Q: How can a nanobody grip a helical surface where exposed tryptophan and methionine lie among acidic and basic side chains? The site belongs to a DUF4116 domain-containing protein from Mycoplasmopsis cynos.

Target: MLKIIKNLCLRRVKRNGSALQYVSEELRKDKAFMLEAVKRNGSALQYVSEELRGDRKFVLEAVKQNGEALWDASEELRKEFGKNRDIMLEASEAEW

Starting nanobody: DVQLQASGGGSVQAGGSLRLSCVASQNVSDFDIMGWYRQVPGSQRERVALIVPDNTVYAGSVEGRFTISRDNAKNSIYLQMNNLKPEDSAVYYCRAASSKSYWGQGTQVTVSS

Co-folded model of the target and the binder:
Amino acid sequence: MLKIIKNLCLRRVKRNGSALQYVSEELRKDKAFMLEAVKRNGSALQYVSEELRGDRKFVLEAVKQNGEALWDASEELRKEFGKNRDIMLEASEAEW
Amino acid sequence: DVQLQASGGGSVQAGGSLRLSCVASQNVSDFDIMGWYRQVPGSQRERVALIVPDNTVYAGSVEGRFTISRDNAKNSIYLQMNNLKPEDSAVYYCRAASSKSYWGQGTQVTVSS
């Protein structure tokens, strides 16, 4: 049941990241689900839980999976990542 | 609330140059990331160039030919496009972010062989 709900959500997210505004708080804390969502649509990062949005390691991985996620990272993390040319190059090369 | 107005598109022969401009309704120094994207009909919008305070990065297909820059006094970001090729033909969009990200409206670039 939960796996089917996750898959239906992920199919819609590619076209419209706002589909994630209706997912449960439990799913917004699910790293694997949210990384897959970001891979399909970088704007999905704006819907992660506050805990994950502040998690540098998680957000860095999200940006590496889809460079568009950088646009929805926090200002603090964007400033940090922006100082690292290797990170910026990876974000520019990531699937969009 | 933030408005981005892109302009500078047009028609040019291969080998030519164009400069795209994007004027913001707020100070561009308030944005921590800005960029240019392009889209050919039937394709996904692709990233062309990004600028942050400490770095610029480019798509491999435009590196060495395109330069992104900003001018805080004119409240603008630019894309200088040199040595244009027919495959550069697209609608170009600017994008900028602070707490939220914003898109400009497109400007058409057409490069004829």
């Amino acid at each position: 049941m939960l796996k089917i709900i996750k898959n239906l959500c992920l199919r819609r997210v590619k076209r419209n990241g706002s589909a994630l505004q209706y997912v449960s708080e439990e799913l917004r804390k699910d790293k694997a689900f949210m990384l897959e969502a970001v891979k399909r649509n970088g704007s999905a990062l704006q819907y992660v839980s506050e805990e994950l949005r502040g998690d540098r390691k998680f957000v860095l991985e999200a940006v590496k999976q889809n460079g568009e996620a950088l646009w929805d990272a926090s200002e603090e993390l964007r400033k940090e990542f922006g100082k690292n040319r290797d990170i910026m190059l990876e974000a520019s090369e990531a699937e969009w | 609330d933030v408005q981005l107005q892109a302009s500078g598109g047009g028609s040019v022969q291969a080998g030519g140059s164009l400069r795209l401009s994007c004027v913001a309704s707020q100070n561009v120094s308030d944005f921590d990331i800005m960029g240019w994207y392009r889209q050919v009909p039937g394709s996904q919008r692709e990233r062309v160039a990004l600028i942050v305070p400490d770095n610029t990065v480019y798509a491999g297909s435009v590196e060495g030919r395109f330069t992104i820059s900003r001018d805080n006094a004119k409240n603008s970001i630019y894309l200088q496009m040199n040595n244009l090729k027919p495959e550069d033909s697209a609608v170009y969009y600017c994008r900028a972010a602070s707490s939220k990200s914003y898109w400009g409206q497109g400007t058409q670039v057409t490069v004829s062989s």

A: It has to cover the greasy patches while giving nearby charges suitable partners. The structures and binding effects discussed here are all computed, not measured. Numbering is sequential along each chain, with no antibody scheme, and mutations are always in the binder.

Q: What does I33V+L50G+S99Y do? I33 rests on target L70, W71 and R78, L50 on W71, and S99 grazes E75 and R78.

A: It is predicted to bind far more weakly, with no reliable pose. Trimming side chains around target W71 may leave it poorly covered, though the tyrosine could also contribute.

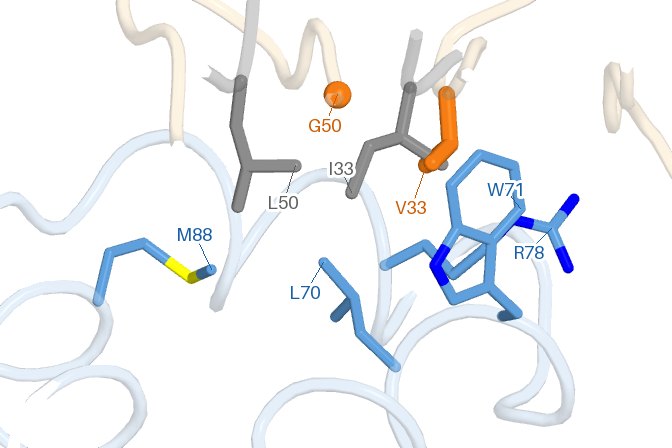
I33V and L50G near target L70, W71 and R78, with old side chains gray, new ones orange and target residues blue. The close-ups each come from a single predicted structure, whose polar contacts are dashed; the discussion ignores those that don't recur across predictions.

Q: And D32N+S99G? D32 forms a salt bridge with target R78 but lies near the like-charged E75, while S99 skims both.

A: The prediction is essentially unchanged, so the starting design stays. N32 and the G99 backbone hydrogen-bond to target R78, the latter also to E75. Losing attraction and repulsion together may roughly cancel.

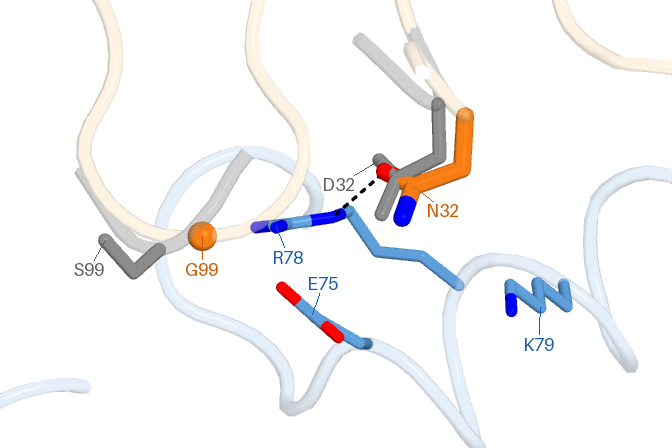
D32N and S99G beside target E75, R78 and K79.

Q: What about I33L+P53V+V57N? I33 contacts target L70, W71 and R78, P53 has no steady partner, and V57 lies against M88, L89 and S92.

A: This comes out ahead in the prediction and becomes the best design so far. L33 keeps the same partners, V53 reaches target K79, G82 and K83, and N57 hydrogen-bonds to S92 and touches W96. The added CDR2 contacts may explain the gain.

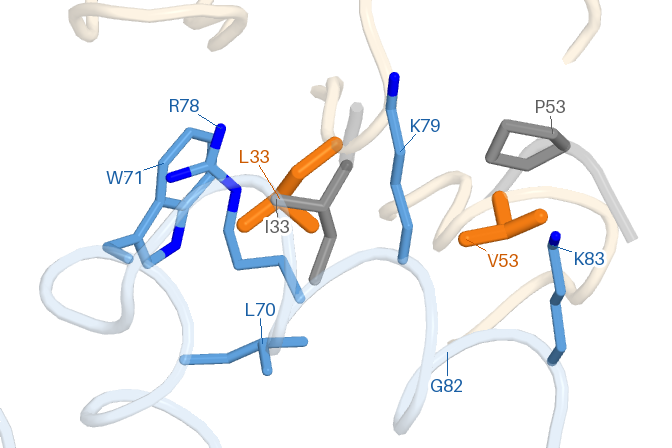
I33L and P53V with target L70, W71, G82 and K83.

Q: Building on that, N55R+S101Q? N55 hydrogen-bonds to the target's G82 backbone, and S101 touches W71.

A: The design is predicted to bind more tightly, and both mutations join the best design so far. R55 bonds to the target's K83 backbone and lies along R85. Q101 still touches target W71, adding hydrogen bonds to its backbone and to D72. Longer polar side chains probably reach more partners, though neither mutation is isolated.

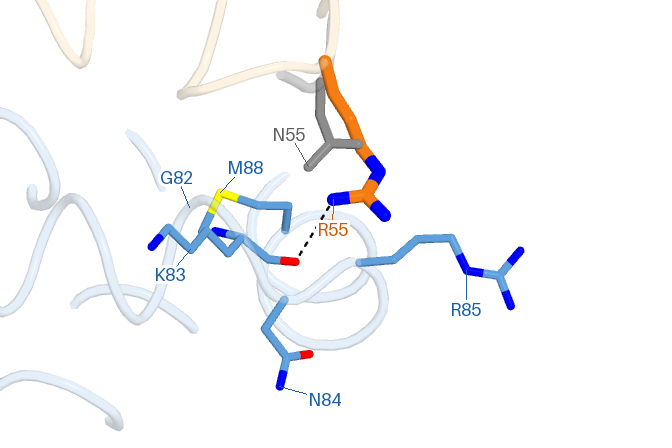
N55R near target G82, K83 and R85.

Q: How does V52L+R55Y+S98G fare? V52 contacts target M88, R55 holds the K83 backbone and R85, and the S98 backbone bonds to R78.

A: It is expected to be a weaker binder than the best design so far, which stays. L52 adds target G82, Y55 settles on M88, and G98 keeps the backbone bond. The hydrogen bonds to target K83 and S92 disappear, a plausible cost.

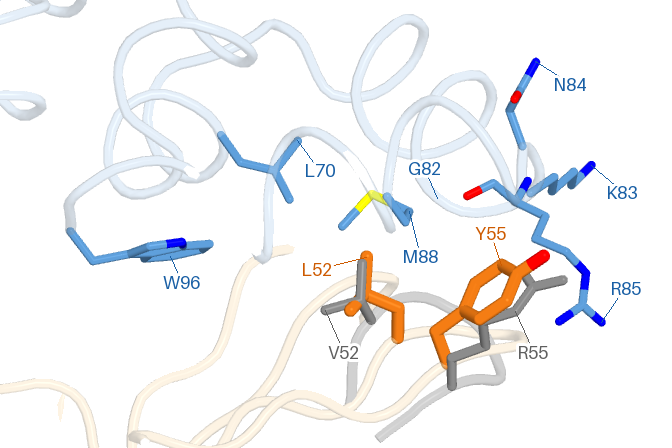
R55Y and V52L around target G82, K83 and M88.

Q: What of R55W+N57S+S98Q? R55 bonds to the target's K83 backbone, N57 to S92, and S98 to R78.

A: It falls far behind in the prediction. Q98 keeps its backbone bond, but W55 only leans on target R85 and M88, and S57 scarcely reaches S92. Aromatic packing apparently fails to repay the lost hydrogen bonds.

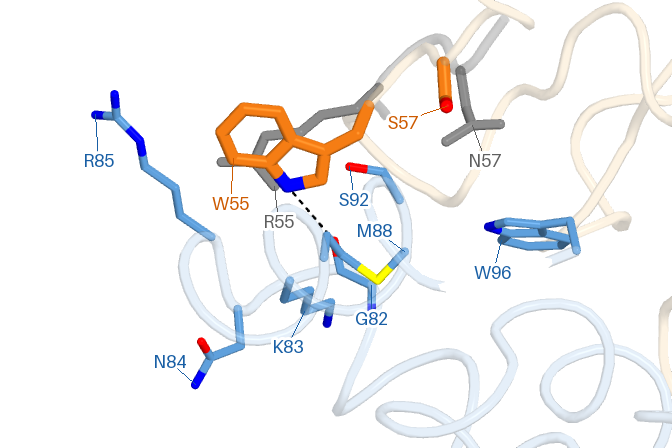
R55W and N57S near target R85, M88 and S92.

Q: Consider R95M+A97Q+S99R. R95 forms a salt bridge with target E68, both R95 and A97 touch W71, and S99 brushes E75.

A: Predicted binding is much weaker, and no dependable pose emerges. Methionine cannot pair with the charge of target E68, and glutamine may crowd W71.

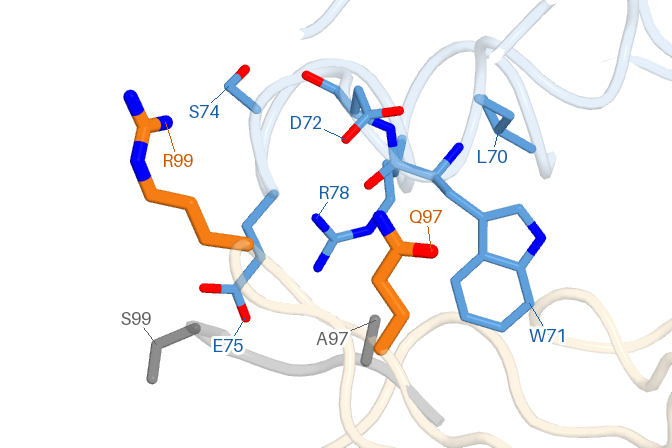
A97Q and S99R overlaid on the earlier pose, near target W71 and E75.

Q: And L50D+R95K+S99N? L50 now rests on target W96, R95 pairs with E68, and S99 grazes E75.

A: This is expected to be a far weaker binder, without a credible pose. Aspartate is a poor cover for tryptophan, and lysine, though positive, lacks arginine's flat, multiply hydrogen-bonding tip. Either could matter.

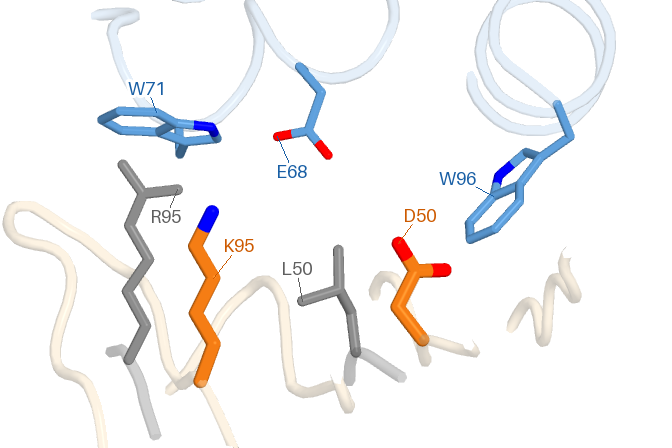
R95K and L50D with target E68, W71 and W96.

Q: What happens with R55Y+S98G, replacing the residues that bond to the target's K83 backbone and R78?

A: It comes out behind in the prediction, even with V52 intact. G98 retains its bond, and Y55 touches target M88 and bonds to S92. Losing the bonds from R55 to target K83 and from Q101 to D72 may outweigh that.

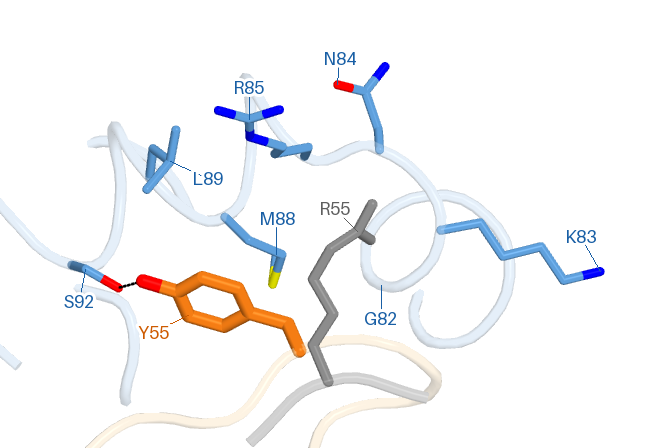
R55Y among target K83, M88 and S92.

Q: And V52L+R55Y, where the old residues contact target M88, K83 and R85?

A: The pair is predicted to bind more weakly. L52 touches target G82 and Y55 covers R85 and M88, but the bonds to K83 and S92 vanish. R55Y is common to all these pairings, making it the likeliest cause.

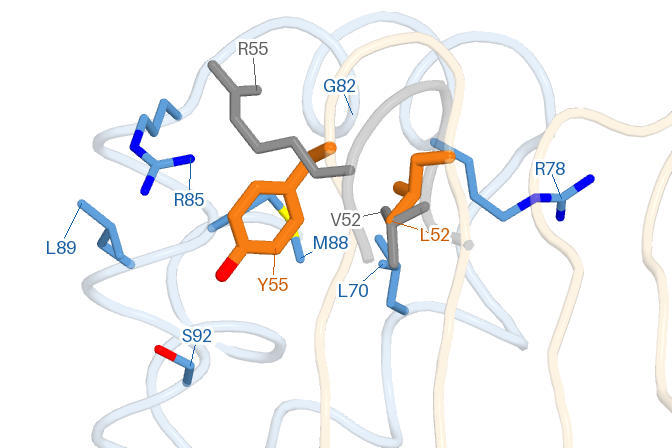
R55Y and V52L near target G82, R85 and M88.

Q: How about L50Y+A97I+S99R? L50 lies on target W96, A97 on W71, and S99 just reaches E75.

A: The prediction puts it far behind, with no trustworthy pose. Larger side chains may not fit against the target's tryptophans, but no contacts are available to confirm this.

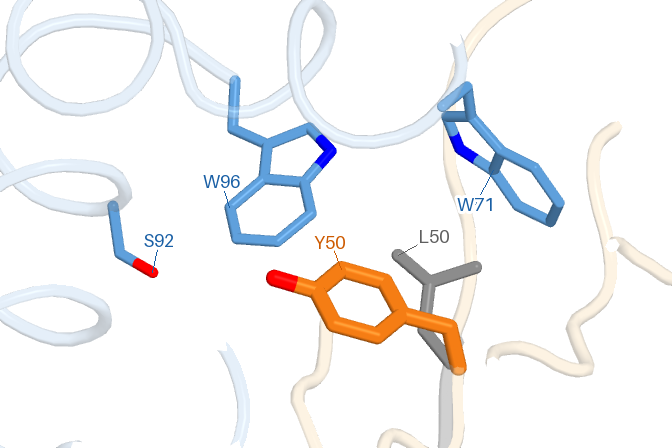
L50Y overlaid on the earlier pose, near target W71 and W96.

Q: What does R95K+Q101N do? Both old residues touch target W71; R95 also pairs with E68, and Q101 bonds to D72 and the W71 backbone.

A: It is predicted to bind much more weakly, and its placement is uncertain. Both mutations preserve charge while shortening the side chain, suggesting that reach and shape matter here.

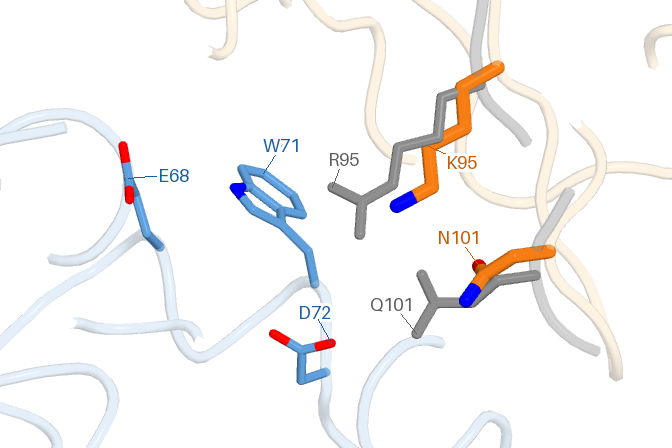
Q101N and R95K beside target E68, W71 and D72.

Q: And D32S+V52S+V53L? D32 pairs with target R78 and touches K79, V52 contacts M88, and V53 meets G82 and K83.

A: A weaker binder is expected, and the pose shifts. S32 bonds to target R78 and S52 to the G82 backbone, while L53 only skims K79. Lost contacts with target R15, S92 and W96 may outweigh the gains.

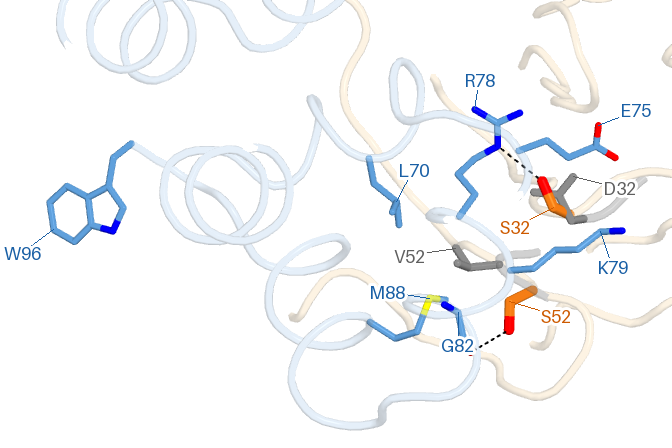
D32S and V52S near target R78, G82 and M88.

Q: What about D32N+S99L? D32 has its salt bridge to target R78, and S99 grazes E75.

A: This lands far behind in the prediction, in a different pose. L99 lies against target E75, R78 and K79, while N32 moves to the G82 backbone. Since D32N was tolerated alongside glycine in the starting design, leucine's bulk may drive the change.

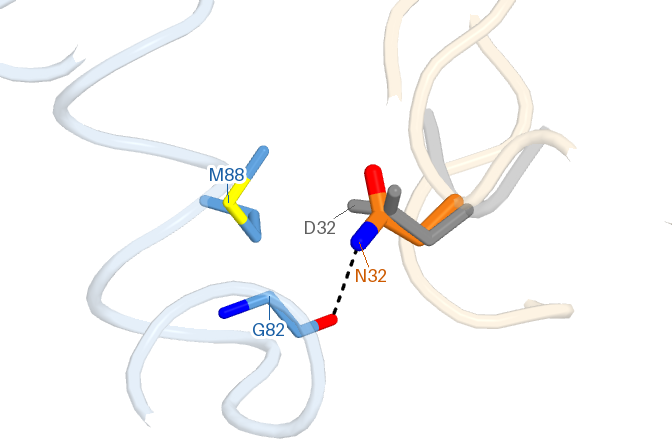
D32N near target G82 and M88, with the old binder overlaid on the new pose.

Q: How does R95L+S98R do? R95 engages target E68 and W71, and the S98 backbone bonds to R78.

A: Much weaker binding is predicted, with no settled pose. Leucine cannot form the salt bridge, and R98 may be repelled by target R78.

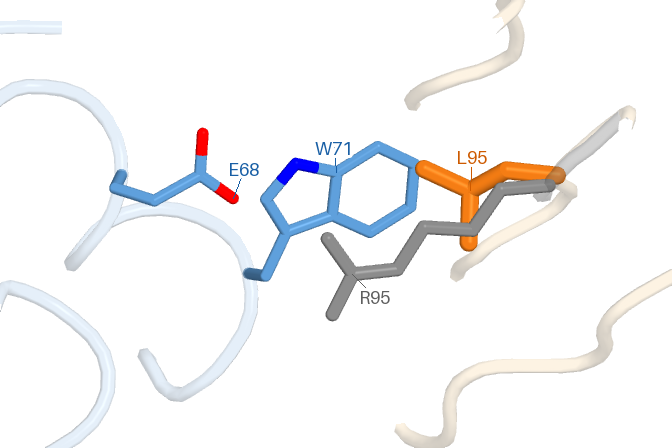
R95L overlaid on the earlier pose, beside target E68 and W71.

Q: And D32S+L33A+A96I? D32 pairs with target R78, L33 covers L70 and W71, and A96 hardly reaches W71.

A: It is expected to be a far weaker binder. S32 bonds to the target's G82 backbone, A33 grazes M88, and I96 finds no steady partner. Removing leucine probably uncovers the hydrophobic patch, and the bonds to target K83 and S92 also go.

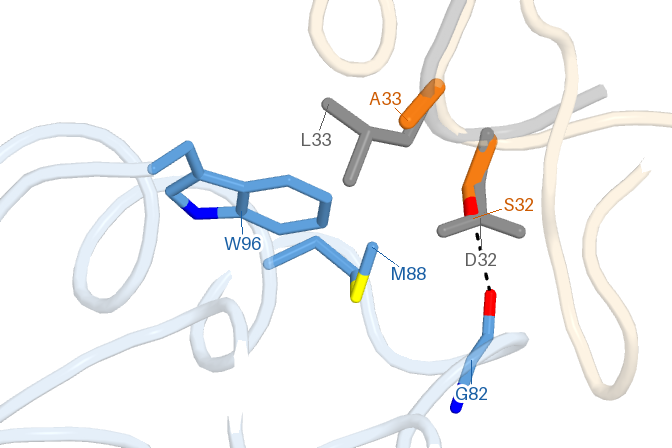
D32S and L33A near target G82 and M88, with the old binder overlaid on the new pose.

Q: Which design is best overall?

A: It is I33L+P53V+N55R+V57N+S101Q, predicted to bind far more tightly than the start, with a confidently modelled interface.

Final nanobody: DVQLQASGGGSVQAGGSLRLSCVASQNVSDFDLMGWYRQVPGSQRERVALIVVDRTNYAGSVEGRFTISRDNAKNSIYLQMNNLKPEDSAVYYCRAASSKQYWGQGTQVTVSS

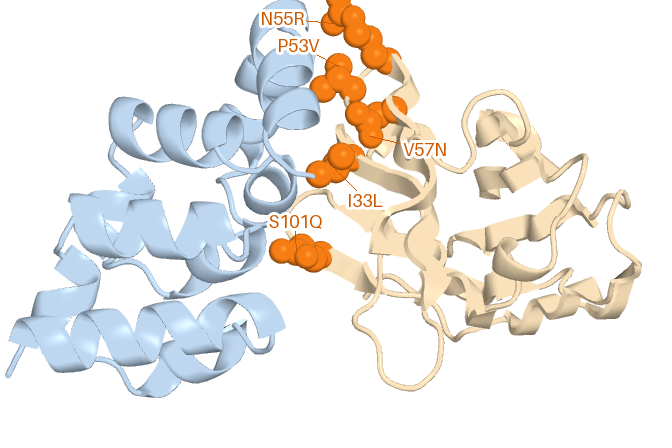
The final complex, with the target pale blue, the binder pale orange and mutated side chains as orange spheres.

Q: What does this target want from a binder?

A: The predictions favor surrounding target W71 with binder L33, Y37, a small A97 and R95, whose arginine also pairs with target E68. They favor aliphatic side chains at binder 50, 52 and 53, against target W96, M88 and G82. Around these, polar residues supply hydrogen bonds: binder R55 to the target's K83 backbone, N57 to S92, and Q101 to W71 and D72. Binder D32 and the S98 backbone hold target R78, although the charge at 32 may be dispensable.

The predictions disfavor replacing R95, even with lysine, as well as aromatics at 55, shrinking 33, and bulk at 97 or 99. Because mutations always come in groups, each single-position preference remains an inference.